Q: A lone cysteine sits on a helix at the binding site of this target, a nucleotidyltransferase domain from Coriobacteriia.

The target is: MNHLRLIDILDSNLELFSQFDHVYLFGSALSASGLSAGSDIDLLLLYSKYSDQLVSGCEQISQKLGNETGRVVDLTVLGIDEERHVGFLDRISPHYRKIK

The starting nanobody is: QVQLVESGGGLVQAGDSLRLSCAASGRDFAFGRIGWFRQALGKEREFVAVIRWSDGITYYTDSVKGRFTISRDNAKNTVYLQMNSLKPEDTAVYYCARARTYGDTGYSKEELYLYWGQGTQVTVSS

A model of the two together, with the target as the first chain:
Amino acid sequence: MNHLRLIDILDSNLELFSQFDHVYLFGSALSASGLSAGSDIDLLLLYSKYSDQLVSGCEQISQKLGNETGRVVDLTVLGIDEERHVGFLDRISPHYRKIK
Amino acid sequence: QVQLVESGGGLVQAGDSLRLSCAASGRDFAFGRIGWFRQALGKEREFVAVIRWSDGITYYTDSVKGRFTISRDNAKNTVYLQMNSLKPEDTAVYYCARARTYGDTGYSKEELYLYWGQGTQVTVSS
Repeated sequence: MNHLRLIDILDSNLELFSQFDHVYLFGSALSASGLSAGSDIDLLLLYSKYSDQLVSGCEQISQKLGNETGRVVDLTVLGIDEERHVGFLDRISPHYRKIK
Repeated sequence: QVQLVESGGGLVQAGDSLRLSCAASGRDFAFGRIGWFRQALGKEREFVAVIRWSDGITYYTDSVKGRFTISRDNAKNTVYLQMNSLKPEDTAVYYCARARTYGDTGYSKEELYLYWGQGTQVTVSS
């Protein structure tokens, strides 16, 4: 799967991310050779306010995108302030792409 | 702020059992997993066991399967590592660690664990 098709799939499913403030694609999907066979799709999901509905949201995201891409979808879920504190985006910079 | 505090380490004889505890503070435990890594003197830190908080699913490194059991107490926000049939090879500093990952992969990748306890020494004499 090339990353342009992956971006189209993500953009067509933005409603899946309605409970999250920001969504980033990172990892091997952004490599120069594109997404290799068997590679996971890595997403960073940021929220401002925790709720138990975020857990079911993650399950829906994983299932829907897994079905459409045929790949494992790994979700890293952080609060916005938590991400700022641990510096996750700084750690993976510049190899991420904002989806939402 | 998330904090992890280990307890229960000590000196035991081969064949003995020991239970480690990891008390976790903070909120939002539904997102992530808490696990144990260990580091023997002169060796790299290695994955031991993990439990996913949301549903209790567990994973173990092969060398501890059947001997170690990871469990959780949601009311106390505490994870336990029950270590049975201990061997001298289990001698290490044991670290409690937390990852904020939802999913079934990467559970043994140390770089995904963003929070770490201070470590507790386990020494198993022959």

How do they meet?

A: The nanobody's CDR1 sets Phe31 against that cysteine, Cys58, while its CDR3 pairs backbone to backbone with the target strand at Leu75 and Val77. Numbering is sequential along each chain, with no antibody scheme. All structures and binding outcomes here are computed predictions, not measurements.

Q: What do the nanobody replacements D28G, R100H and K109R do?

A: Asp28 contacts target Tyr47 and Tyr50; Arg100 contacts target Tyr47, Val77 and Leu78 and salt-bridges Glu82; Lys109 has no steady partner. The mutant roughly ties in silico, so the starting design remains the baseline. Gly28 loses contact and His100 keeps only Val77 and Leu78, but Arg109 salt-bridges target Asp42 and Asp74, perhaps compensating.

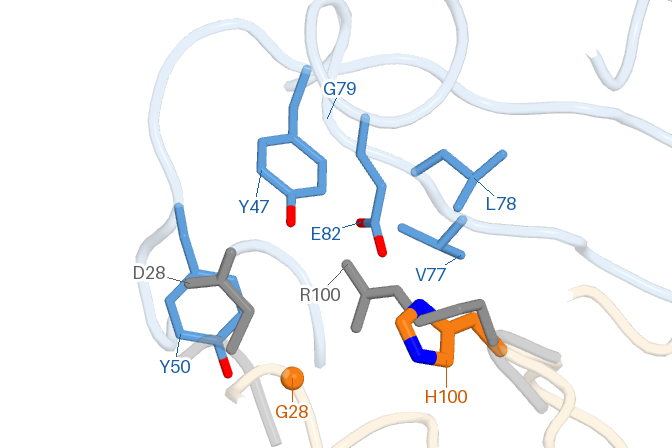
R100H and D28G near target Tyr47, Tyr50 and Glu82, with old side chains gray, new ones orange and target residues blue. In every panel, a dashed line is a polar contact in that particular model; a bond that most other predictions lack is treated as absent in the text.

Q: And R100H with Y102K?

A: Besides Arg100, this replaces Tyr102, which lies against target Cys58, Glu59 and Leu75. It underperforms badly in silico, with no reliable pose. Lysine probably suits that largely nonpolar patch poorly.

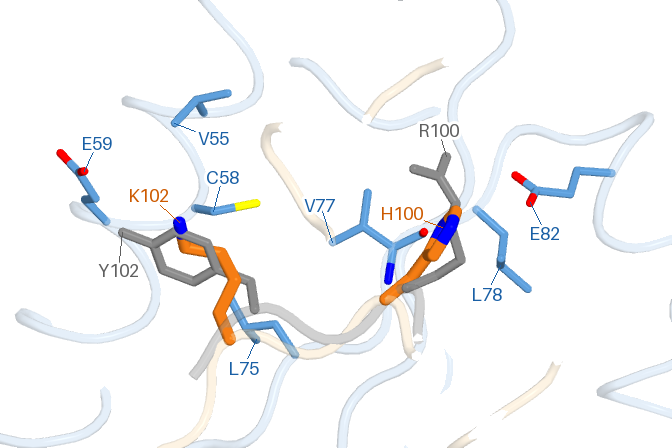
R100H and Y102K near target Cys58, Leu75 and Glu82.

Q: What about D28T, Y102F and Y115E?

A: Asp28 and Tyr102 have the partners described; Tyr115 hydrogen-bonds to target Glu82 and touches Val86. In silico, the mutant underperforms by far. Its placement is uncertain, though Glu115 might repel Glu82.

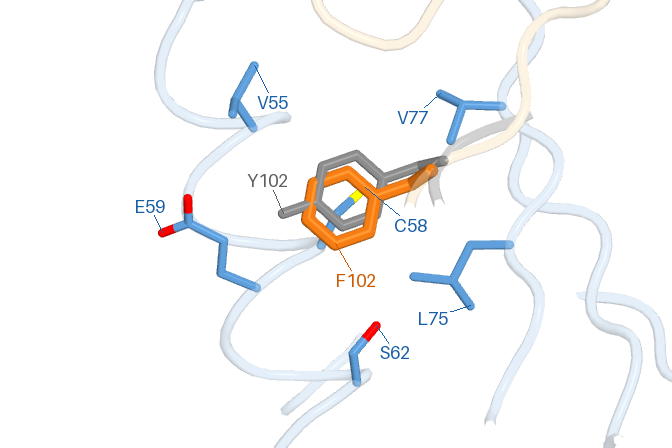
Y102F near target Cys58, Glu59 and Leu75.

Q: How do D28I, F31L and R100H fare?

A: Phe31 nestles among target Tyr47, Tyr50, Leu54, Val55, Cys58 and Val77, sharing Tyr47 with Asp28 and Arg100. This combination underperforms in silico. No dependable pose emerges; leucine may fill the hydrophobic patch less fully.

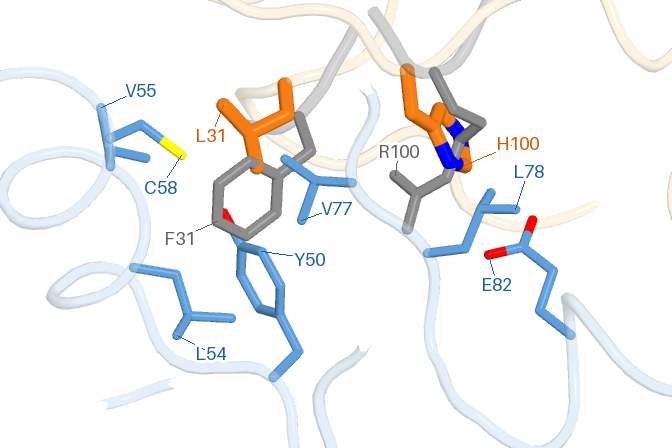
R100H and F31L near target Leu54, Cys58 and Val77.

Q: And A30F with T105K?

A: Ala30 grazes target Tyr50 and Val55, while Thr105 hydrogen-bonds to target Asp40 and Asp74. The pair underperforms in silico. Without a trustworthy structure, crowding by the larger side chains is only a guess.

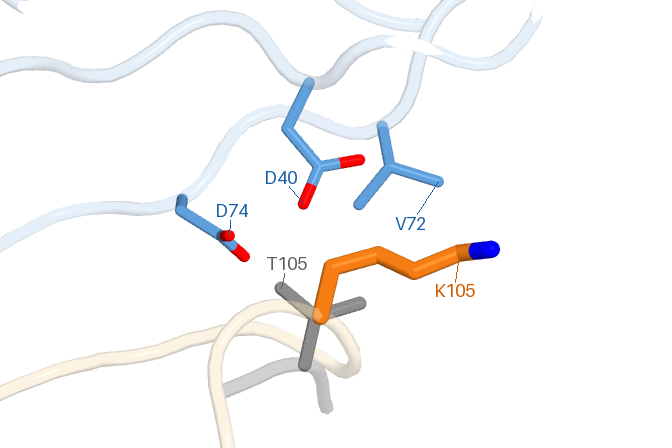
T105K near target Asp40, Val72 and Asp74.

Q: What happens with Y102L and L114G?

A: Tyr102 covers target Cys58 and Leu75; Leu114 brushes target Leu78, Val86 and Arg91. The mutant underperforms severely in silico and cannot be placed reliably. Lost nonpolar surface and a floppier loop could both contribute.

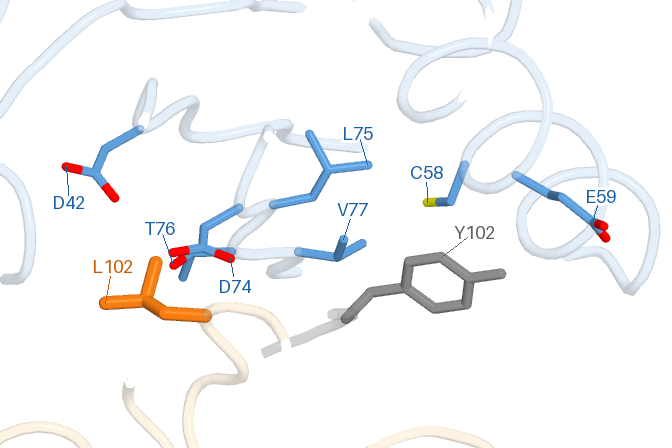
Y102L, laid onto the baseline's pose, near target Cys58, Glu59 and Leu75.

Q: What of T101R, Y102W and T105K?

A: Thr101 skims target Leu75 and Thr76, Tyr102 meets the cysteine's helix, and Thr105 bonds to the target aspartates. The baseline outperforms this mutant in silico. Arg101 salt-bridges target Asp42 and Asp74, Trp102 adds target Val55, and Lys105 rests against target Asp40 and Val72. These added contacts don't explain the decline.

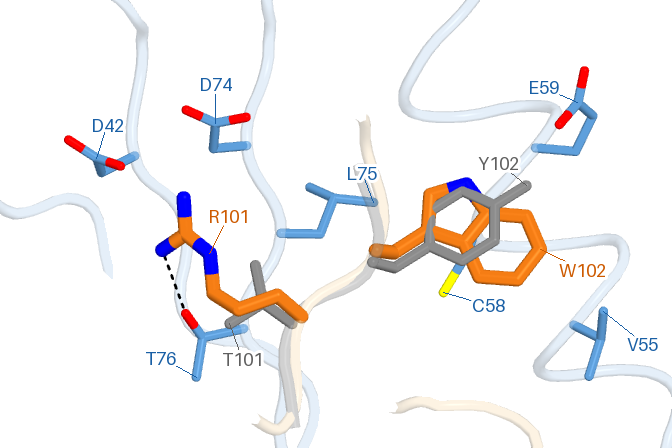
Y102W and T101R near target Asp42, Cys58 and Asp74.

Q: And D28L, R100L and S108P?

A: Asp28 and Arg100 both hydrogen-bond to target Tyr47; Ser108 has no lasting contact. Together the replacements underperform in silico. Leu28 and Pro108 find no steady partner, and Leu100 keeps target Val77 and Leu78 but loses Tyr47 and Glu82. Missing polar bonds are a plausible cause.

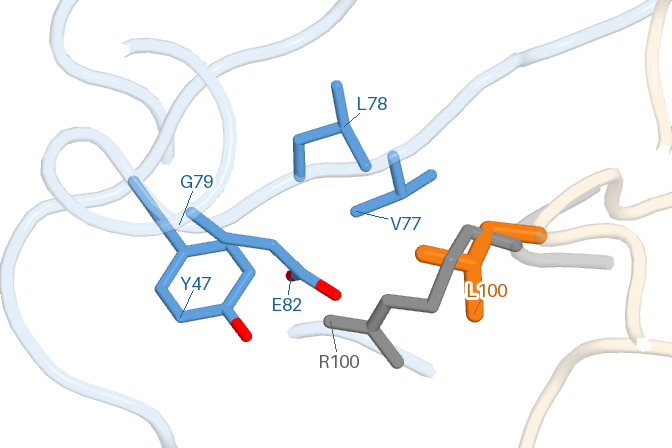
R100L near target Tyr47, Leu78 and Glu82.

Q: How about D28L with R100V?

A: The same two residues go, with their side-chain bonds to target Tyr47 and Glu82. This also underperforms in silico, leaving the pose unresolved. Neither new side chain can hydrogen-bond, which may matter.

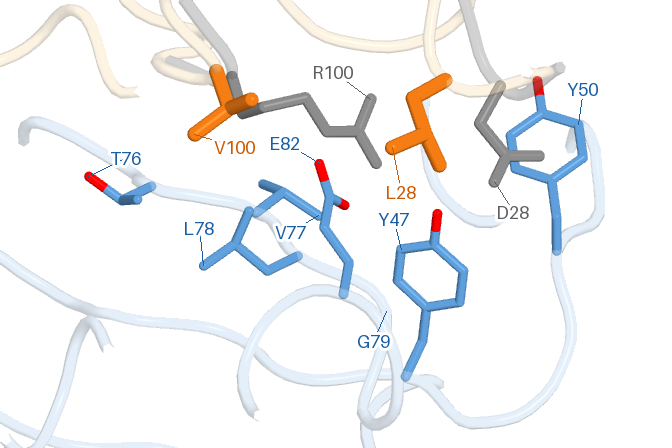
R100V and D28L near target Tyr47, Tyr50 and Glu82.

Q: What does R100H do alone?

A: Arg100 spans target Tyr47, Val77, Leu78 and Glu82. The mutant outperforms in silico and becomes the baseline. His100 keeps the Val77 backbone pairing and Leu78 contact, and hydrogen-bonds to Glu82 in place of the salt bridge. Elsewhere, binder Gln1 reaches target His85, and Thr105 trades target Asp40 for the Val73 backbone. A compact polar ring seems to fit here, suggesting that its earlier companions held it back.

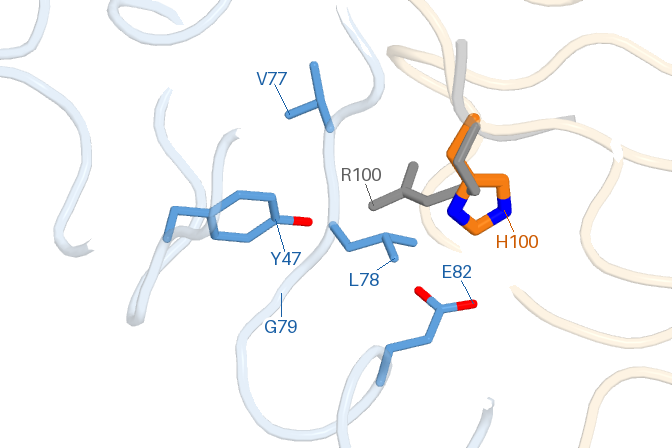
R100H near target Val77, Leu78 and Glu82.

Q: From there, what about F31Y and H100A?

A: Phe31 occupies the patch around target Leu54 and Cys58; His100 holds target Leu78 and Glu82. The pair underperforms heavily in silico, without a credible pose. Burying a hydroxyl could be costly, as could losing the Glu82 bond.

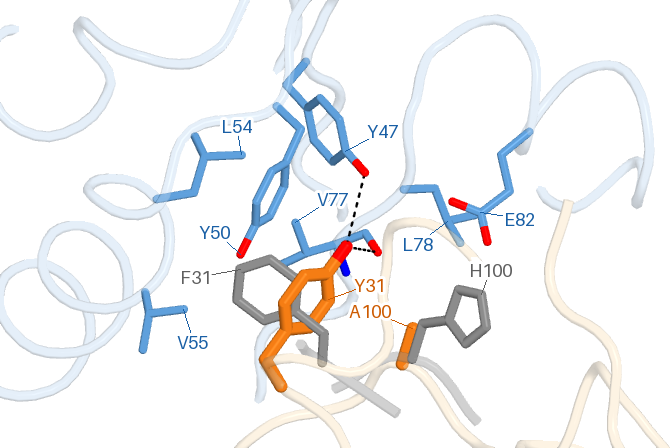
F31Y and H100A near target Leu54, Val77 and Glu82.

Q: And Y113K?

A: Tyr113 only brushes target Arg91. Yet this single replacement greatly underperforms in silico, and its placement is unclear. So light a contact hardly explains that; lysine may repel Arg91, or the ring may support CDR3's shape.

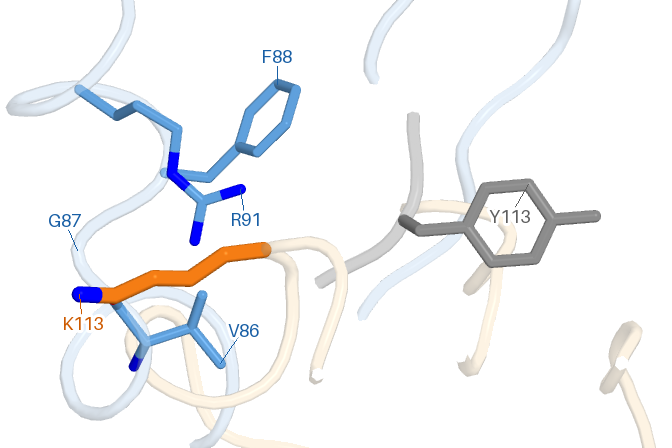
Y113K, laid onto the baseline's pose, near target Phe88 and Arg91.

Q: What comes of T101V with T105G?

A: Thr101 lightly touches target Leu75 and Thr76; Thr105 contacts target Val72 and hydrogen-bonds to Val73 and Asp74. In silico the mutant outperforms, and both replacements carry forward. Val101 leans on Asp74, Gly105 bonds to it through the backbone, and Tyr102 gains target Ser62, although some contacts elsewhere disappear. Glycine may let the loop settle differently, but neither replacement is isolated.

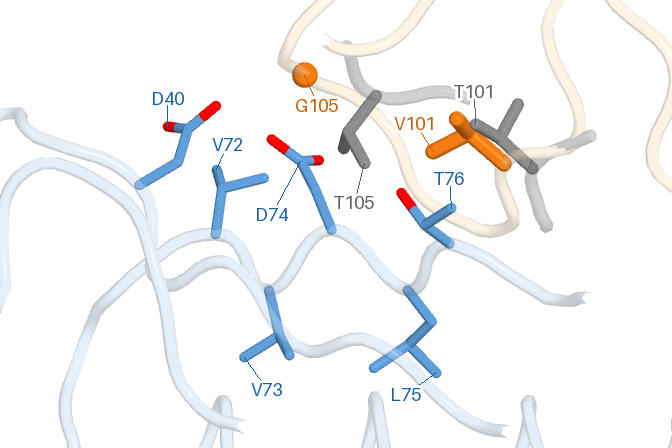
T105G and T101V near target Val72, Asp74 and Thr76.

Q: And F31L, V101I and K109H?

A: Phe31 fills the hydrophobic patch, Val101 touches target Asp74, and Lys109 now salt-bridges target Asp42. This set underperforms by a wide margin in silico. Leu31 reaches target Tyr47 and Tyr50 but loses Cys58, Ile101 merely grazes the strand, and His109 loses the salt bridge. Any of these losses might be responsible.

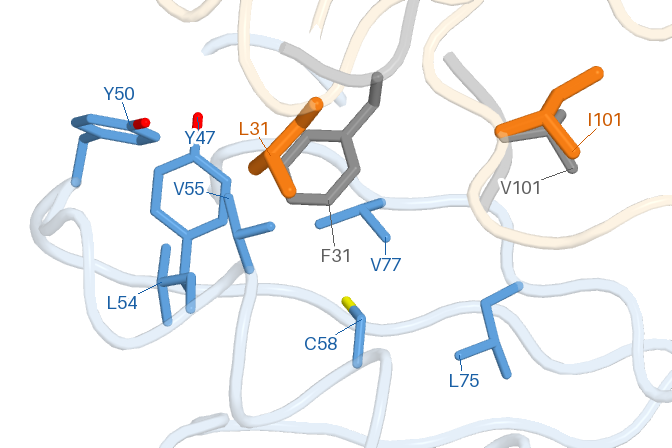
F31L and V101I near target Tyr50, Cys58 and Leu75.

Q: How do L112F, Y113H and L114F do?

A: Leu112 touches target Phe26, Tyr113's backbone bonds to target Arg91, and Leu114 sits against target Leu78, Val86 and Phe88. The mutant sharply underperforms in silico, with no settled pose. The phenylalanines may be too bulky, or losing Tyr113 may again hurt.

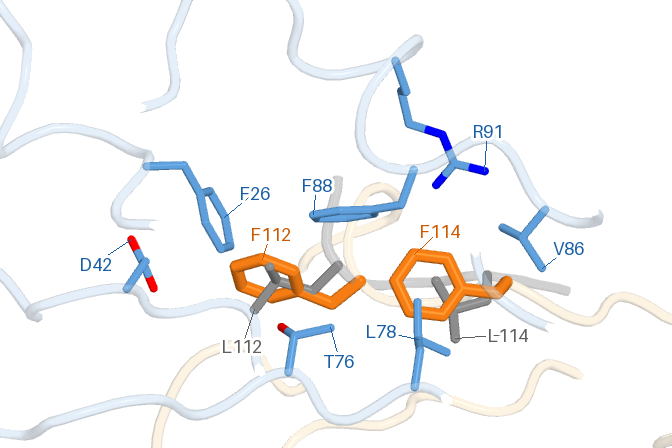
L114F and L112F near target Phe26, Val86 and Phe88.

Q: What about G105A with L112Y?

A: Gly105 bonds to target Asp74, and Leu112 meets target Phe26. In silico, the baseline far outperforms this pair. The geometry is uncertain, but an aromatic ring at 112, shared with the previous mutant, could crowd the interface.

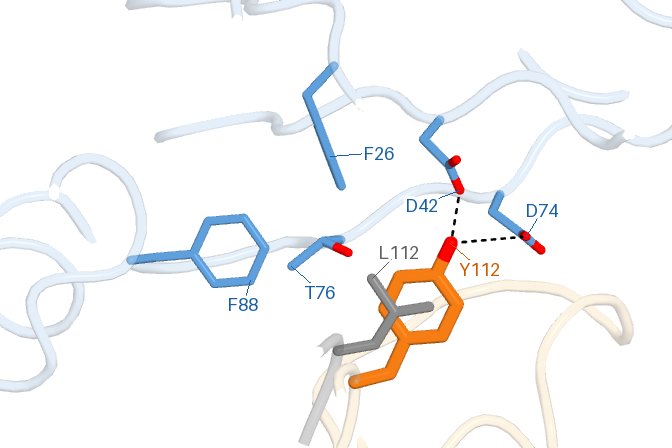
L112Y near target Phe26, Asp42 and Phe88.

Q: And G105S with E111L?

A: Gly105 and Glu111 use their backbones to bond to target Asp74 and Arg91, respectively. The result underperforms in silico. Ser105 still bonds to Asp74 and Leu111 reaches target Phe26, but binder Gly106 loses Asp74 and Tyr102 loses target Ser62. A side chain at 105 may disturb the loop.

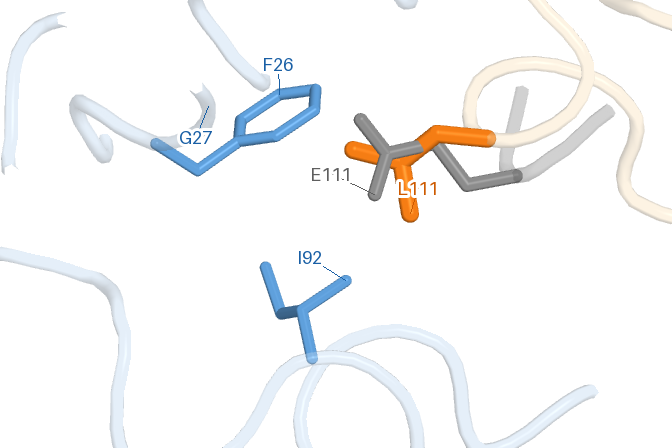
E111L near target Phe26, Gly27 and Ile92.

Q: What do K109R, E111L and L114V give?

A: Lys109 pairs with target Asp42, Glu111 bonds to target Arg91, and Leu114 contacts target Leu78, Val86 and Phe88. This mutant outperforms in silico and becomes the baseline. Arg109 keeps the salt bridge, Leu111 keeps the backbone bond while adding target Phe26 and Ile92, and Val114 retains Val86 and Phe88. The added hydrophobic contact may help, though the three share the credit.

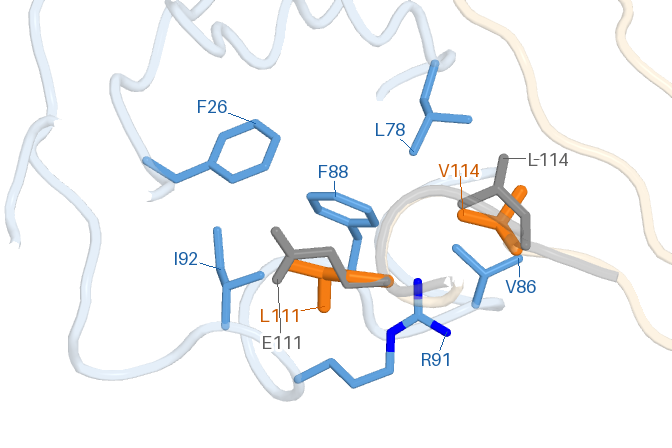
L114V and E111L near target Phe26, Phe88 and Ile92.

Q: Which design is best overall?

A: That one, which far outperforms the start in silico and has a confidently predicted interface. It carries R100H, T101V, T105G, K109R, E111L and L114V.

Its sequence is: QVQLVESGGGLVQAGDSLRLSCAASGRDFAFGRIGWFRQALGKEREFVAVIRWSDGITYYTDSVKGRFTISRDNAKNTVYLQMNSLKPEDTAVYYCARAHVYGDGGYSRELLYVYWGQGTQVTVSS

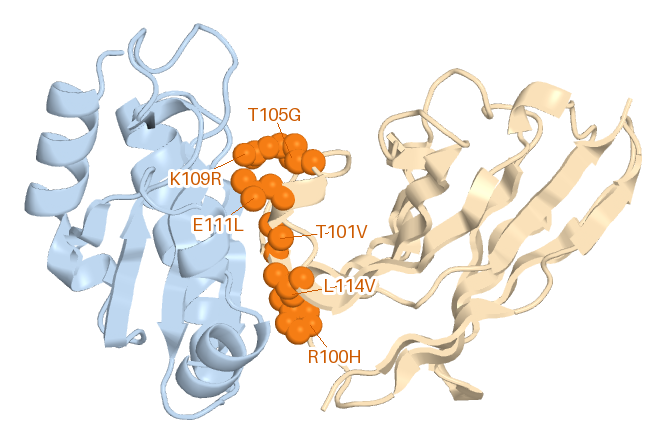
The final complex, target pale blue and binder pale orange, with side chains that differ from the start as orange spheres.

Q: So what does this target want from a binder?

A: The predictions favor backbone pairing from binder positions 100 and 102 to target Val77 and Leu75, with the binder's aromatic Phe31 and Tyr102 around target Cys58. They favor hydrogen-bonding His100 and Tyr115 beside target Glu82, compact Val101 and Gly105 by target Asp74, and a positive charge at 109 facing target Asp42. Aliphatic side chains at 111, 112 and 114 suit the target's Phe26, Val86, Phe88 and Ile92 surface.

They disfavor lysine in place of Tyr113. Less certainly, since these replacements come in combinations, they also disfavor replacing Phe31 or Tyr102, purely nonpolar residues at 100, and aromatic bulk at 112 or 114.